User: A tyrosine on a helix stands out at the site this antibody Fv is designed against, on the RNase III domain of Ribonuclease 3 from Leifsonia xyli subsp. xyli.

Target: RSALLEKLGVDIDPELLELALTHRSYAYENGGIPNNERLEFLGDSILGQAVTVKLFRENPGLDEGELAKRRASLVSSVALAEVARGIGLGEYLLLGRGENQSGGREKASILADTVEAVIGAVYLDAG

Starting Fv: VH: QVQLVQSGAEVKKPGASVKVSCKASGYRIRSLNINWVRQATGQGLEWMGWMIPIEYQLGYAQKFQGRVTMTRNTSISTAYMELSSLRSEDTAVYYCARLRLLDREDSSYALDVWGQGTTVTVSS VL: QSVLTQPPSVSAAPGQKVTISCSGSSSDTLRVPVYWYQQLPGTAPKLLIYSNNKRPSGIPDRFSGSKSGTSATLGITGLQTGDEADYYCGTRDPTEKGGVVFGGGTKLTVL

The two are predicted to dock like this:
């Protein structure tokens, strides 16, 4: 976890980072403990806002349709999964045994959702 | 090193409410999974519920649903448990404790840090 | 509601060994890790064993744990008078979302 914090370049509560790494499959196996889905929900909006503001400011010649198309590409599961792979996020995931055995640490959807959950966690920690 | 410090003893009449505080020192309480456990004199441990302050996500034990309310003030690193409609059988020591994942491979969650306890006496 | 059953009391002389059992009501009750707590008179519980058999820092190796099937066991060797306490097993409670359940407790008397 300390190595992951260095890769992210942030200083957040370790317990909150741990929550962001807790997939629902792990939570189910552990009696329905809290999982990262609420942080993912929050992080999706935070990421979307940040990307929207950047696109707006840097592309004054693009209309709304082109801006939306670029935003969708930047926050796609594929794009976010590549970010996750670049920092090795998959090895830090808490996954249920079945999900882990079926390659869940490398699944684009899980990796992308986890990136959003980490963003949500960073936002909450920063206050 | 996390330390949990609880409010002092309380004497209450039946029908009243009690609010017990739990303050973290040496760490911020906001990200902790704070659990509440009570123990009547000469009895075992009884789990009451949990809360993660920063998300304000919580769960109450079914037995206490409707009478227990857990809140927090993260700016002073404090969690609260309030029990309403008190009866004599609510006389107990009330503990807060941190639930923490101690082993990722075994998924071992345990209450590893406990407050000192708060004695609540309900008598007419 | 999940139930963990412990003997109400055990006793042994100083220097001897004792075991304390913790039994689940079904084969699924102890699927998740078991932990043990020591509660000295007038104090809060203290974690002795987590992950079935692991000790937190500062817990001497004369305290041990094991789990097999629907039963878990706390072992204490080299008994000391200071070990006189109540001992509780605990685990996740599958009937309460995010919840924990404790055994009824075992009073250890060192004679």
């Amino acid at each position: 976890r300390s190595a992951l914090l260095e890769k992210l370049g942030v200083d957040i509560d370790p317990e909150l980072l741990e929550l962001a790494l807790t997939h629902r499959s792990y939570a189910y196996e552990n009696g329905g403990i809290p999982n990262n889905e609420r942080l993912e929900f929050l992080g999706d909006s935070i990421l979307g806002q940040a990307v929207t503001v950047k696109l707006f400011r840097e592309n004054p010649g693009l209309d709304e349709g082109e801006l939306a198309k670029r935003r969708a590409s930047l926050v796609s599961s594929v794009a976010l999964a590549e970010v996750a792979r670049g920092i090795g996020l998959g090895e830090y995931l808490l996954l249920g045994r079945g999900e882990n055995q079926s390659g869940g640490r490398e699944k684009a959807s899980i990796l992308a959702d986890t990136v959003e959950a980490v963003i949500g966690a960073v936002y909450l920690d920063a206050g | 090193q996390v330390q949990l410090v609880q409010s002092g003893a309380e004497v209450k009449k039946p029908g009243a409410s009690v609010k017990v505080s739990c303050k973290a020192s040496g760490y911020r309480i906001r990200s902790l999974n704070i659990n509440w456990v009570r123990q009547a004199t000469g009895q075992g441990l009884e789990w009451m519920g949990w809360m993660i302050p920063i998300e304000y996500q919580l769960g109450y034990a079914q037995k206490f649903q409707g009478r227990v309310t857990m809140t927090r003030n993260t700016s002073i690193s404090t969690a609260y448990m309030e029990l309403s409609s008190l009866r004599s059988e609510d006389t107990a020591v009330y503990y807060c404790a941190r639930l923490r994942l101690l082993d990722r491979e075994d998924s071992s969650y345990a209450l590893d840090v406990w407050g000192q306890g708060t004695t609540v006496t309900v008598s007419s | 509601q999940s139930v963990l059953t412990q003997p109400p009391s055990v006793s042994a002389a100083p220097g001897q060994k004792v075991t304390i059992s913790c039994s689940g009501s079904s084969s699924d009750t102890l699927r998740v890790p078991v932990y043990w707590y020591q509660q000295l008179p007038g104090t809060a519980p203290k974690l002795l064993i987590y992950s079935n058999n692991k000790r937190p820092s500062g817990i001497p190796d004369r305290f041990s744990g094991s789990k097999s099937g629907t039963s878990a066991t706390l072992g204490i060797t080299g008994l000391q008078t200071g070990d006189e306490a109540d001992y509780y097993c605990g685990t996740r409670d599958p009937t309460e979302k995010g919840g924990v359940v404790f055994g009824g407790g075992t009073k250890l008397t060192v004679l």

Model: That tyrosine, target Y26, faces heavy-chain CDR-H3. CDR-H1 meets the target's acidic D13, E15 and D125, CDR-H2 covers its P34 and nearby leucines, and the light chain reaches its N30 to G32. Numbering is sequential along each chain. However plausible, all structures and binding effects here are computed, and none is measured.

User: Heavy-chain S107 rests against target Y26 and hydrogen-bonds to it. Does S107G give better affinity than the starting sequence has?

Model: Yes, predicted affinity is better, and this mutant becomes the parent sequence. Glycine only grazes target Y26 and N30, but heavy-chain R104 gains hydrogen bonds to target Y26 and the E91 backbone. Light-chain R92 loses its bond to the target N30 backbone. Removing the side chain may let CDR-H3 settle closer.

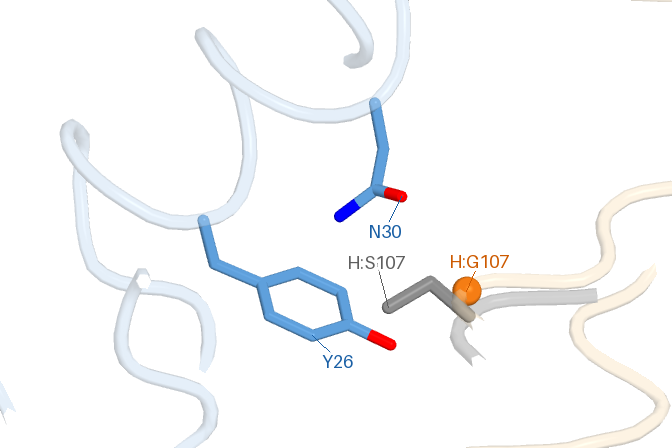
Heavy-chain S107G near target Y26 and N30, with the old side chain gray, the new residue orange and target residues blue. The close-ups each come from a single predicted structure, whose polar contacts are dashed; the text goes by what most predictions agree on, which may be fewer bonds.

User: Heavy-chain L101 lies against target E18 and L94. Does L101K favour binding or disfavour it?

Model: It is predicted to disfavour it, so leucine stays. Lysine keeps those neighbours and hydrogen-bonds to target Y26, but heavy-chain R104 loses its newly gained bonds. A charge beside target L94 may suit this spot less well than a hydrophobic side chain.

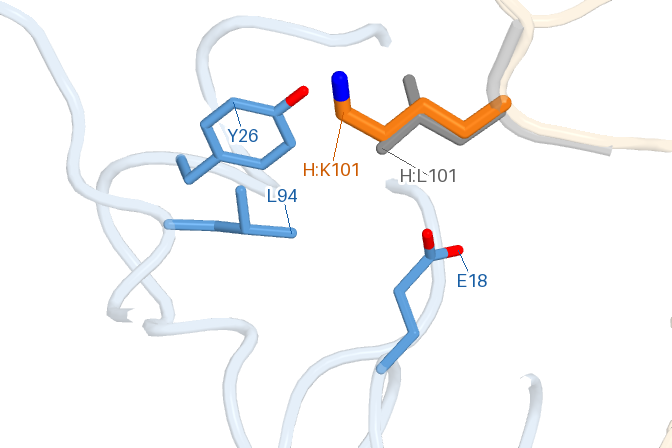
Heavy-chain L101K with target E18, Y26 and L94.

User: Heavy-chain R30 forms salt bridges with target D13 and D125. Can you tell me whether R30K improves affinity?

Model: No, computed affinity drops. Lysine holds target D125 but lets go of D13, perhaps because its tip cannot span the pair as arginine's broad guanidinium does. That alone may not explain the drop.

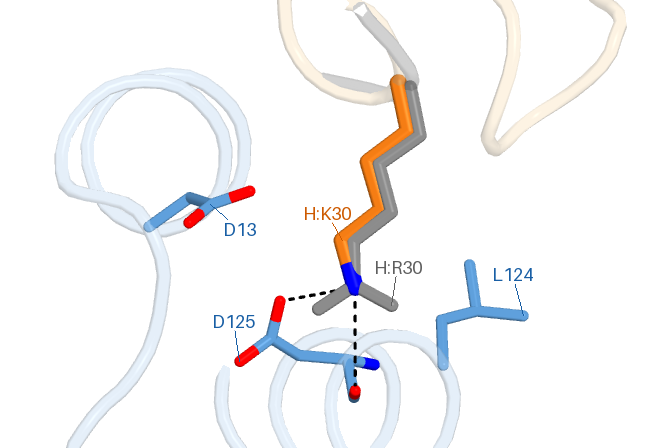
Heavy-chain R30K with target D13, L124 and D125.

User: Heavy-chain R28 also pairs with target D13. Does the R28Y mutant bind more tightly than the parent sequence?

Model: No, modelled binding is weaker. Tyrosine finds no lasting contact, and heavy-chain R30 sits less snugly against target D125. Losing a positive charge beside this acidic patch is the likely cost.

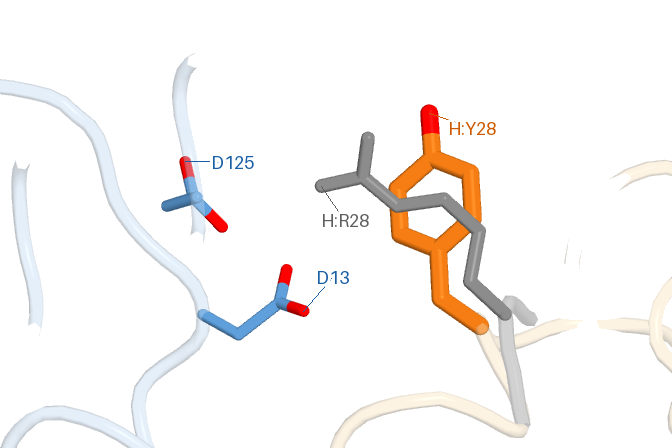
Heavy-chain R28Y with target D13 and D125.

User: Back at heavy-chain R30, which bridges target D13 and D125, does R30N give better affinity?

Model: No, predicted affinity is about equal, and arginine stays. Asparagine makes no persistent contact, while heavy-chain Y27 shifts its hydrogen bond from target E15 to D13, and heavy-chain S31 leans toward E15. This rearrangement may compensate, so the salt bridges here seem dispensable.

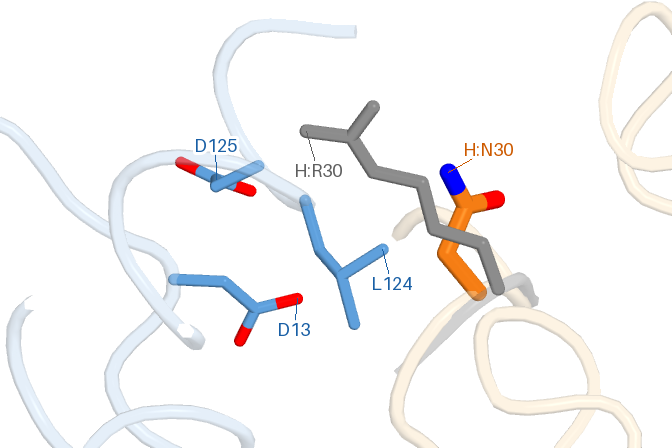
Heavy-chain R30N with target D13, L124 and D125.

User: Heavy-chain R104 hydrogen-bonds to target Y26 and the backbone of E91, Y92 and L93, and touches Y92 and L94, close to the target's like-charged R1 and R105. Does R104L favour binding or disfavour it?

Model: It strongly disfavours it in the prediction. The mutant cannot be placed reliably on the target, so its contacts are unknown. Leucine cannot make those side-chain hydrogen bonds, though its branched shape could equally be the trouble.

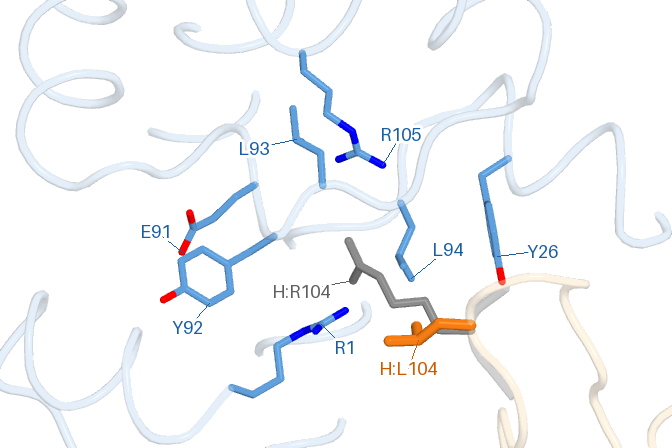
Heavy-chain R104L with target R1, Y26, E91 to L94 and R105.

User: Heavy-chain L32 touches target E15. Does L32F improve affinity?

Model: No, expected affinity drops. Phenylalanine still touches E15, while light-chain G98 loses its backbone hydrogen bond to target G31. The larger ring may nudge the Fv out of position.

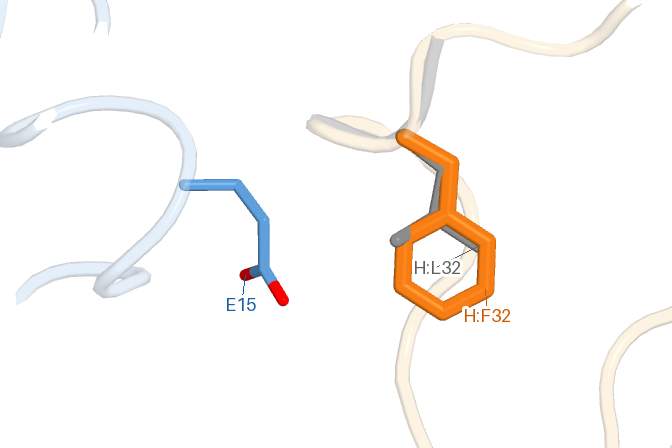
Heavy-chain L32F with target E15.

User: Heavy-chain I52 sits against target P34. Does the I52V mutant bind more tightly?

Model: No, predicted binding is weaker. Valine scarcely reaches the proline, heavy-chain Q57 leaves target R38, and heavy-chain R104 loses its bond to target E91. Isoleucine's extra carbon probably fills useful space against the proline ring.

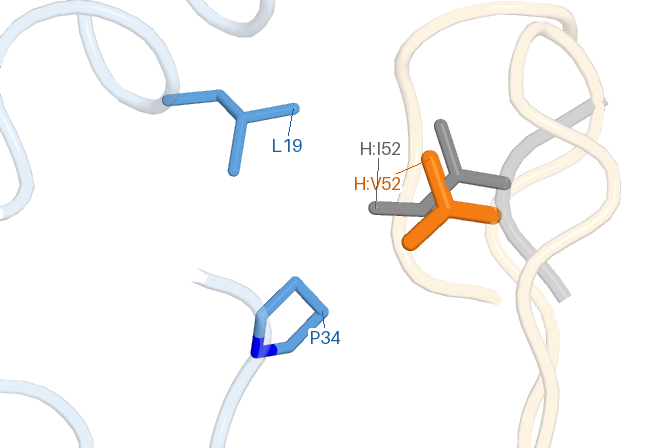
Heavy-chain I52V with target L19 and P34.

User: Heavy-chain G107 only brushes target Y26 and N30. Does G107V give better affinity than the parent sequence has?

Model: No, computed affinity is far poorer, and no dependable bound arrangement emerges. With glycine ahead of both serine and valine, the loop probably has little room here or needs glycine's backbone freedom.

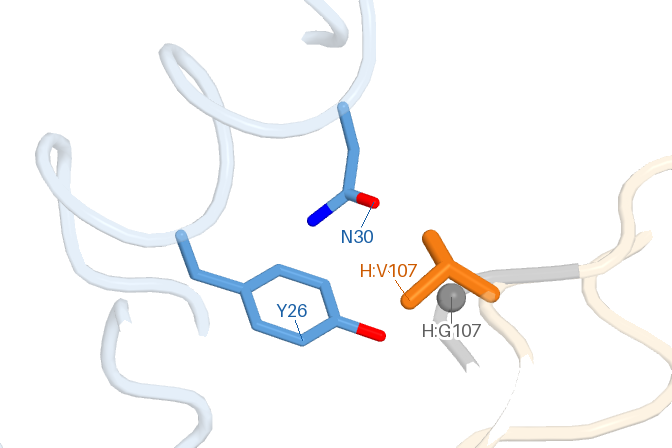
Heavy-chain G107V with target Y26 and N30.

User: Heavy-chain E55 lies against target L19 and L39, and its backbone hydrogen-bonds to target R38. Does E55T favour binding or disfavour it?

Model: It is predicted to favour it, and the change joins the parent sequence. Threonine keeps the backbone bond and gives up the leucine contacts. No new contact explains the gain, but removing a carboxylate from hydrophobic surroundings plausibly helps.

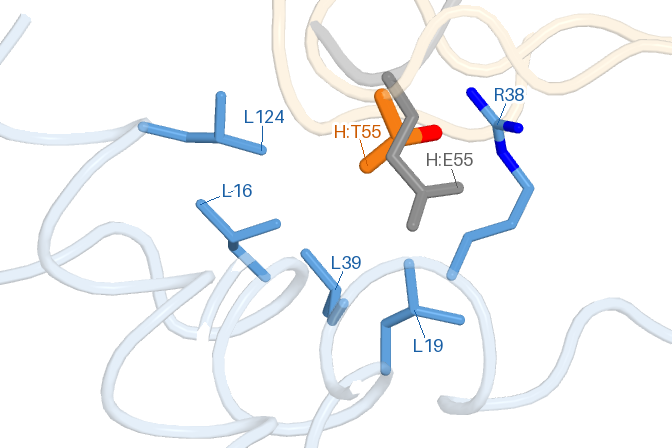
Heavy-chain E55T with target L16, L19, R38, L39 and L124.

User: Heavy-chain S31 nestles against target D13 and hydrogen-bonds to it. Does S31L improve affinity?

Model: No, modelled affinity drops sharply. Leucine touches target D13 and L16 without that bond, and heavy-chain R28 and R30 lose their salt bridges to D13, although heavy-chain Y27 now bonds to it. A bulky nonpolar group probably disrupts this polar cluster.

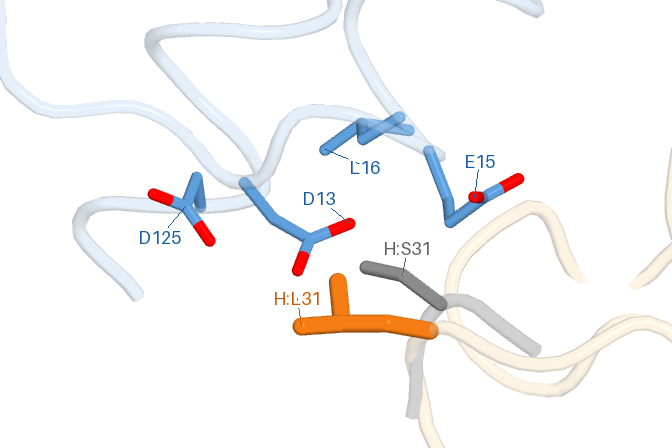
Heavy-chain S31L with target D13, E15, L16 and D125.

User: Light-chain V32, in CDR-L1, hardly reaches target E29. Does the V32F mutant bind more tightly?

Model: Yes, it is predicted to bind more tightly and becomes the parent sequence. The ring lies against target N30 and G31, probably covering surface that valine cannot reach. Heavy-chain T55 now touches target L19, light-chain R92 meets target I33, and heavy-chain Q57 bonds to the target N35 backbone, though heavy-chain R104 loses its bond to target L93.

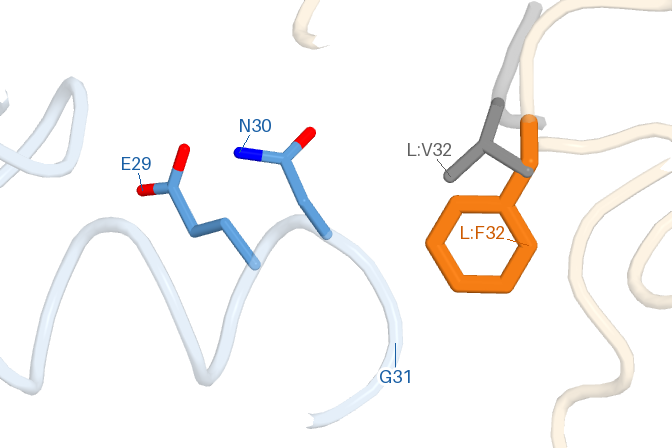
Light-chain V32F with target E29, N30 and G31.

User: Heavy-chain T55 touches target L19 and keeps its backbone bond to target R38. Does T55I give better affinity?

Model: No, expected affinity is about equal, so threonine stays. Isoleucine preserves those contacts. Heavy-chain R28 gains a salt bridge to target D125, while heavy-chain Q57 loses its bond to target N35. Threonine's hydroxyl appears unnecessary.

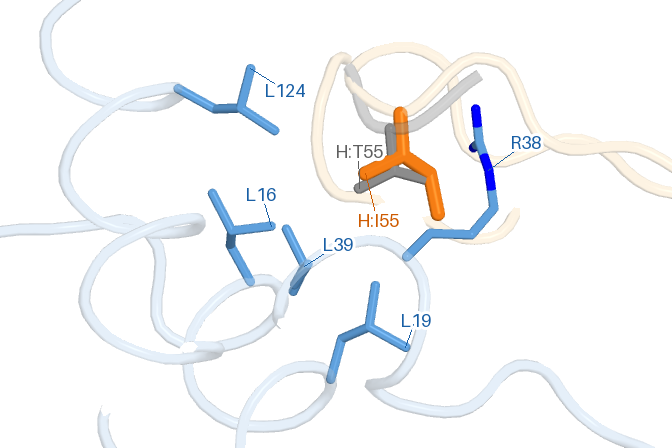
Heavy-chain T55I with target L16, L19, R38, L39 and L124.

User: Light-chain R92, in CDR-L3, leans on target I33. Does R92Y favour binding or disfavour it?

Model: It disfavours it in the model. Tyrosine moves to target N30 and G31, and heavy-chain Q57 loses its bond to target N35. Those shifts may cost more than heavy-chain R104 recovers by bonding again to the target E91 and L93 backbone.

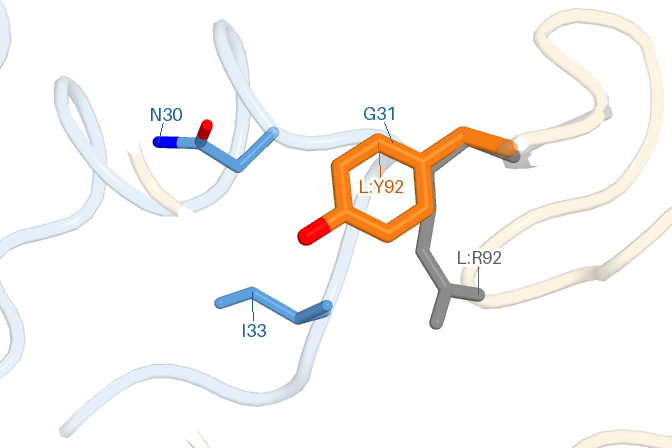
Light-chain R92Y with target N30, G31 and I33.

User: Heavy-chain R104 now bonds to target Y26 and the Y92 backbone, touches target L94 and sits near target R1. Does R104F improve affinity?

Model: No, predicted affinity is steady, and arginine stays. Phenylalanine keeps only the bond from its backbone to target Y26, and heavy-chain L101 loses contact with target L94. Relief of charge repulsion may offset the losses. Leucine also removes the charge, yet fares far worse in an earlier parent sequence, a difference the contacts do not explain.

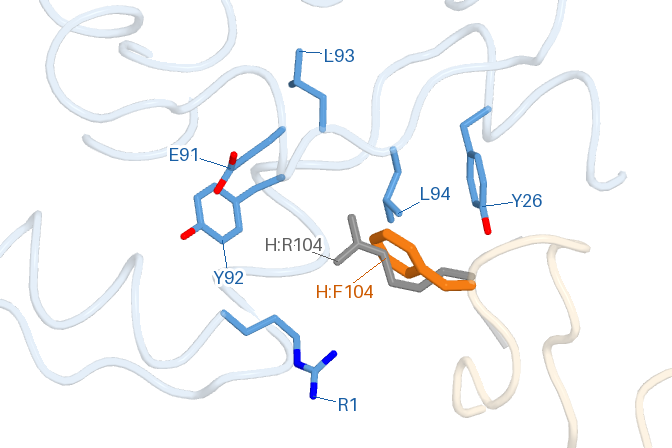
Heavy-chain R104F with target R1, Y26 and E91 to L94.

User: Which sequence comes out best overall?

Model: The one carrying heavy-chain S107G and E55T with light-chain V32F. Its predicted binding is far better than the starting sequence's, and its interface is modelled with confidence.

Final Fv: VH: QVQLVQSGAEVKKPGASVKVSCKASGYRIRSLNINWVRQATGQGLEWMGWMIPITYQLGYAQKFQGRVTMTRNTSISTAYMELSSLRSEDTAVYYCARLRLLDREDGSYALDVWGQGTTVTVSS VL: QSVLTQPPSVSAAPGQKVTISCSGSSSDTLRFPVYWYQQLPGTAPKLLIYSNNKRPSGIPDRFSGSKSGTSATLGITGLQTGDEADYYCGTRDPTEKGGVVFGGGTKLTVL

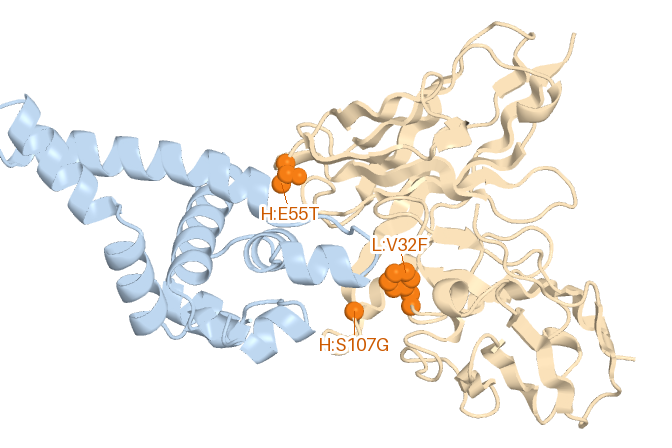
The whole final complex, with the target pale blue, the binder pale orange and the side chains that differ from the start as orange spheres.

User: What does this target want from a binder?

Model: At the acidic patch around target D13, the predictions favour arginine at heavy-chain 28 and a small hydrogen-bonding serine at 31. Heavy-chain 30 accepts arginine or asparagine better than lysine. At the hydrophobic surfaces, they favour heavy-chain I52 against target P34, heavy-chain L101 against target L94, and uncharged threonine or isoleucine at heavy-chain 55.

Beside target Y26, they favour glycine at heavy-chain 107, with arginine or phenylalanine at 104. Along target N30 to I33, they favour an aromatic ring at light-chain 32 and arginine at light-chain 92.

The changes most worth avoiding are valine at heavy-chain 107 and leucine at heavy-chain 31 or 104. Extra bulk at heavy-chain 32 and lysine at heavy-chain 101 carry smaller predicted costs.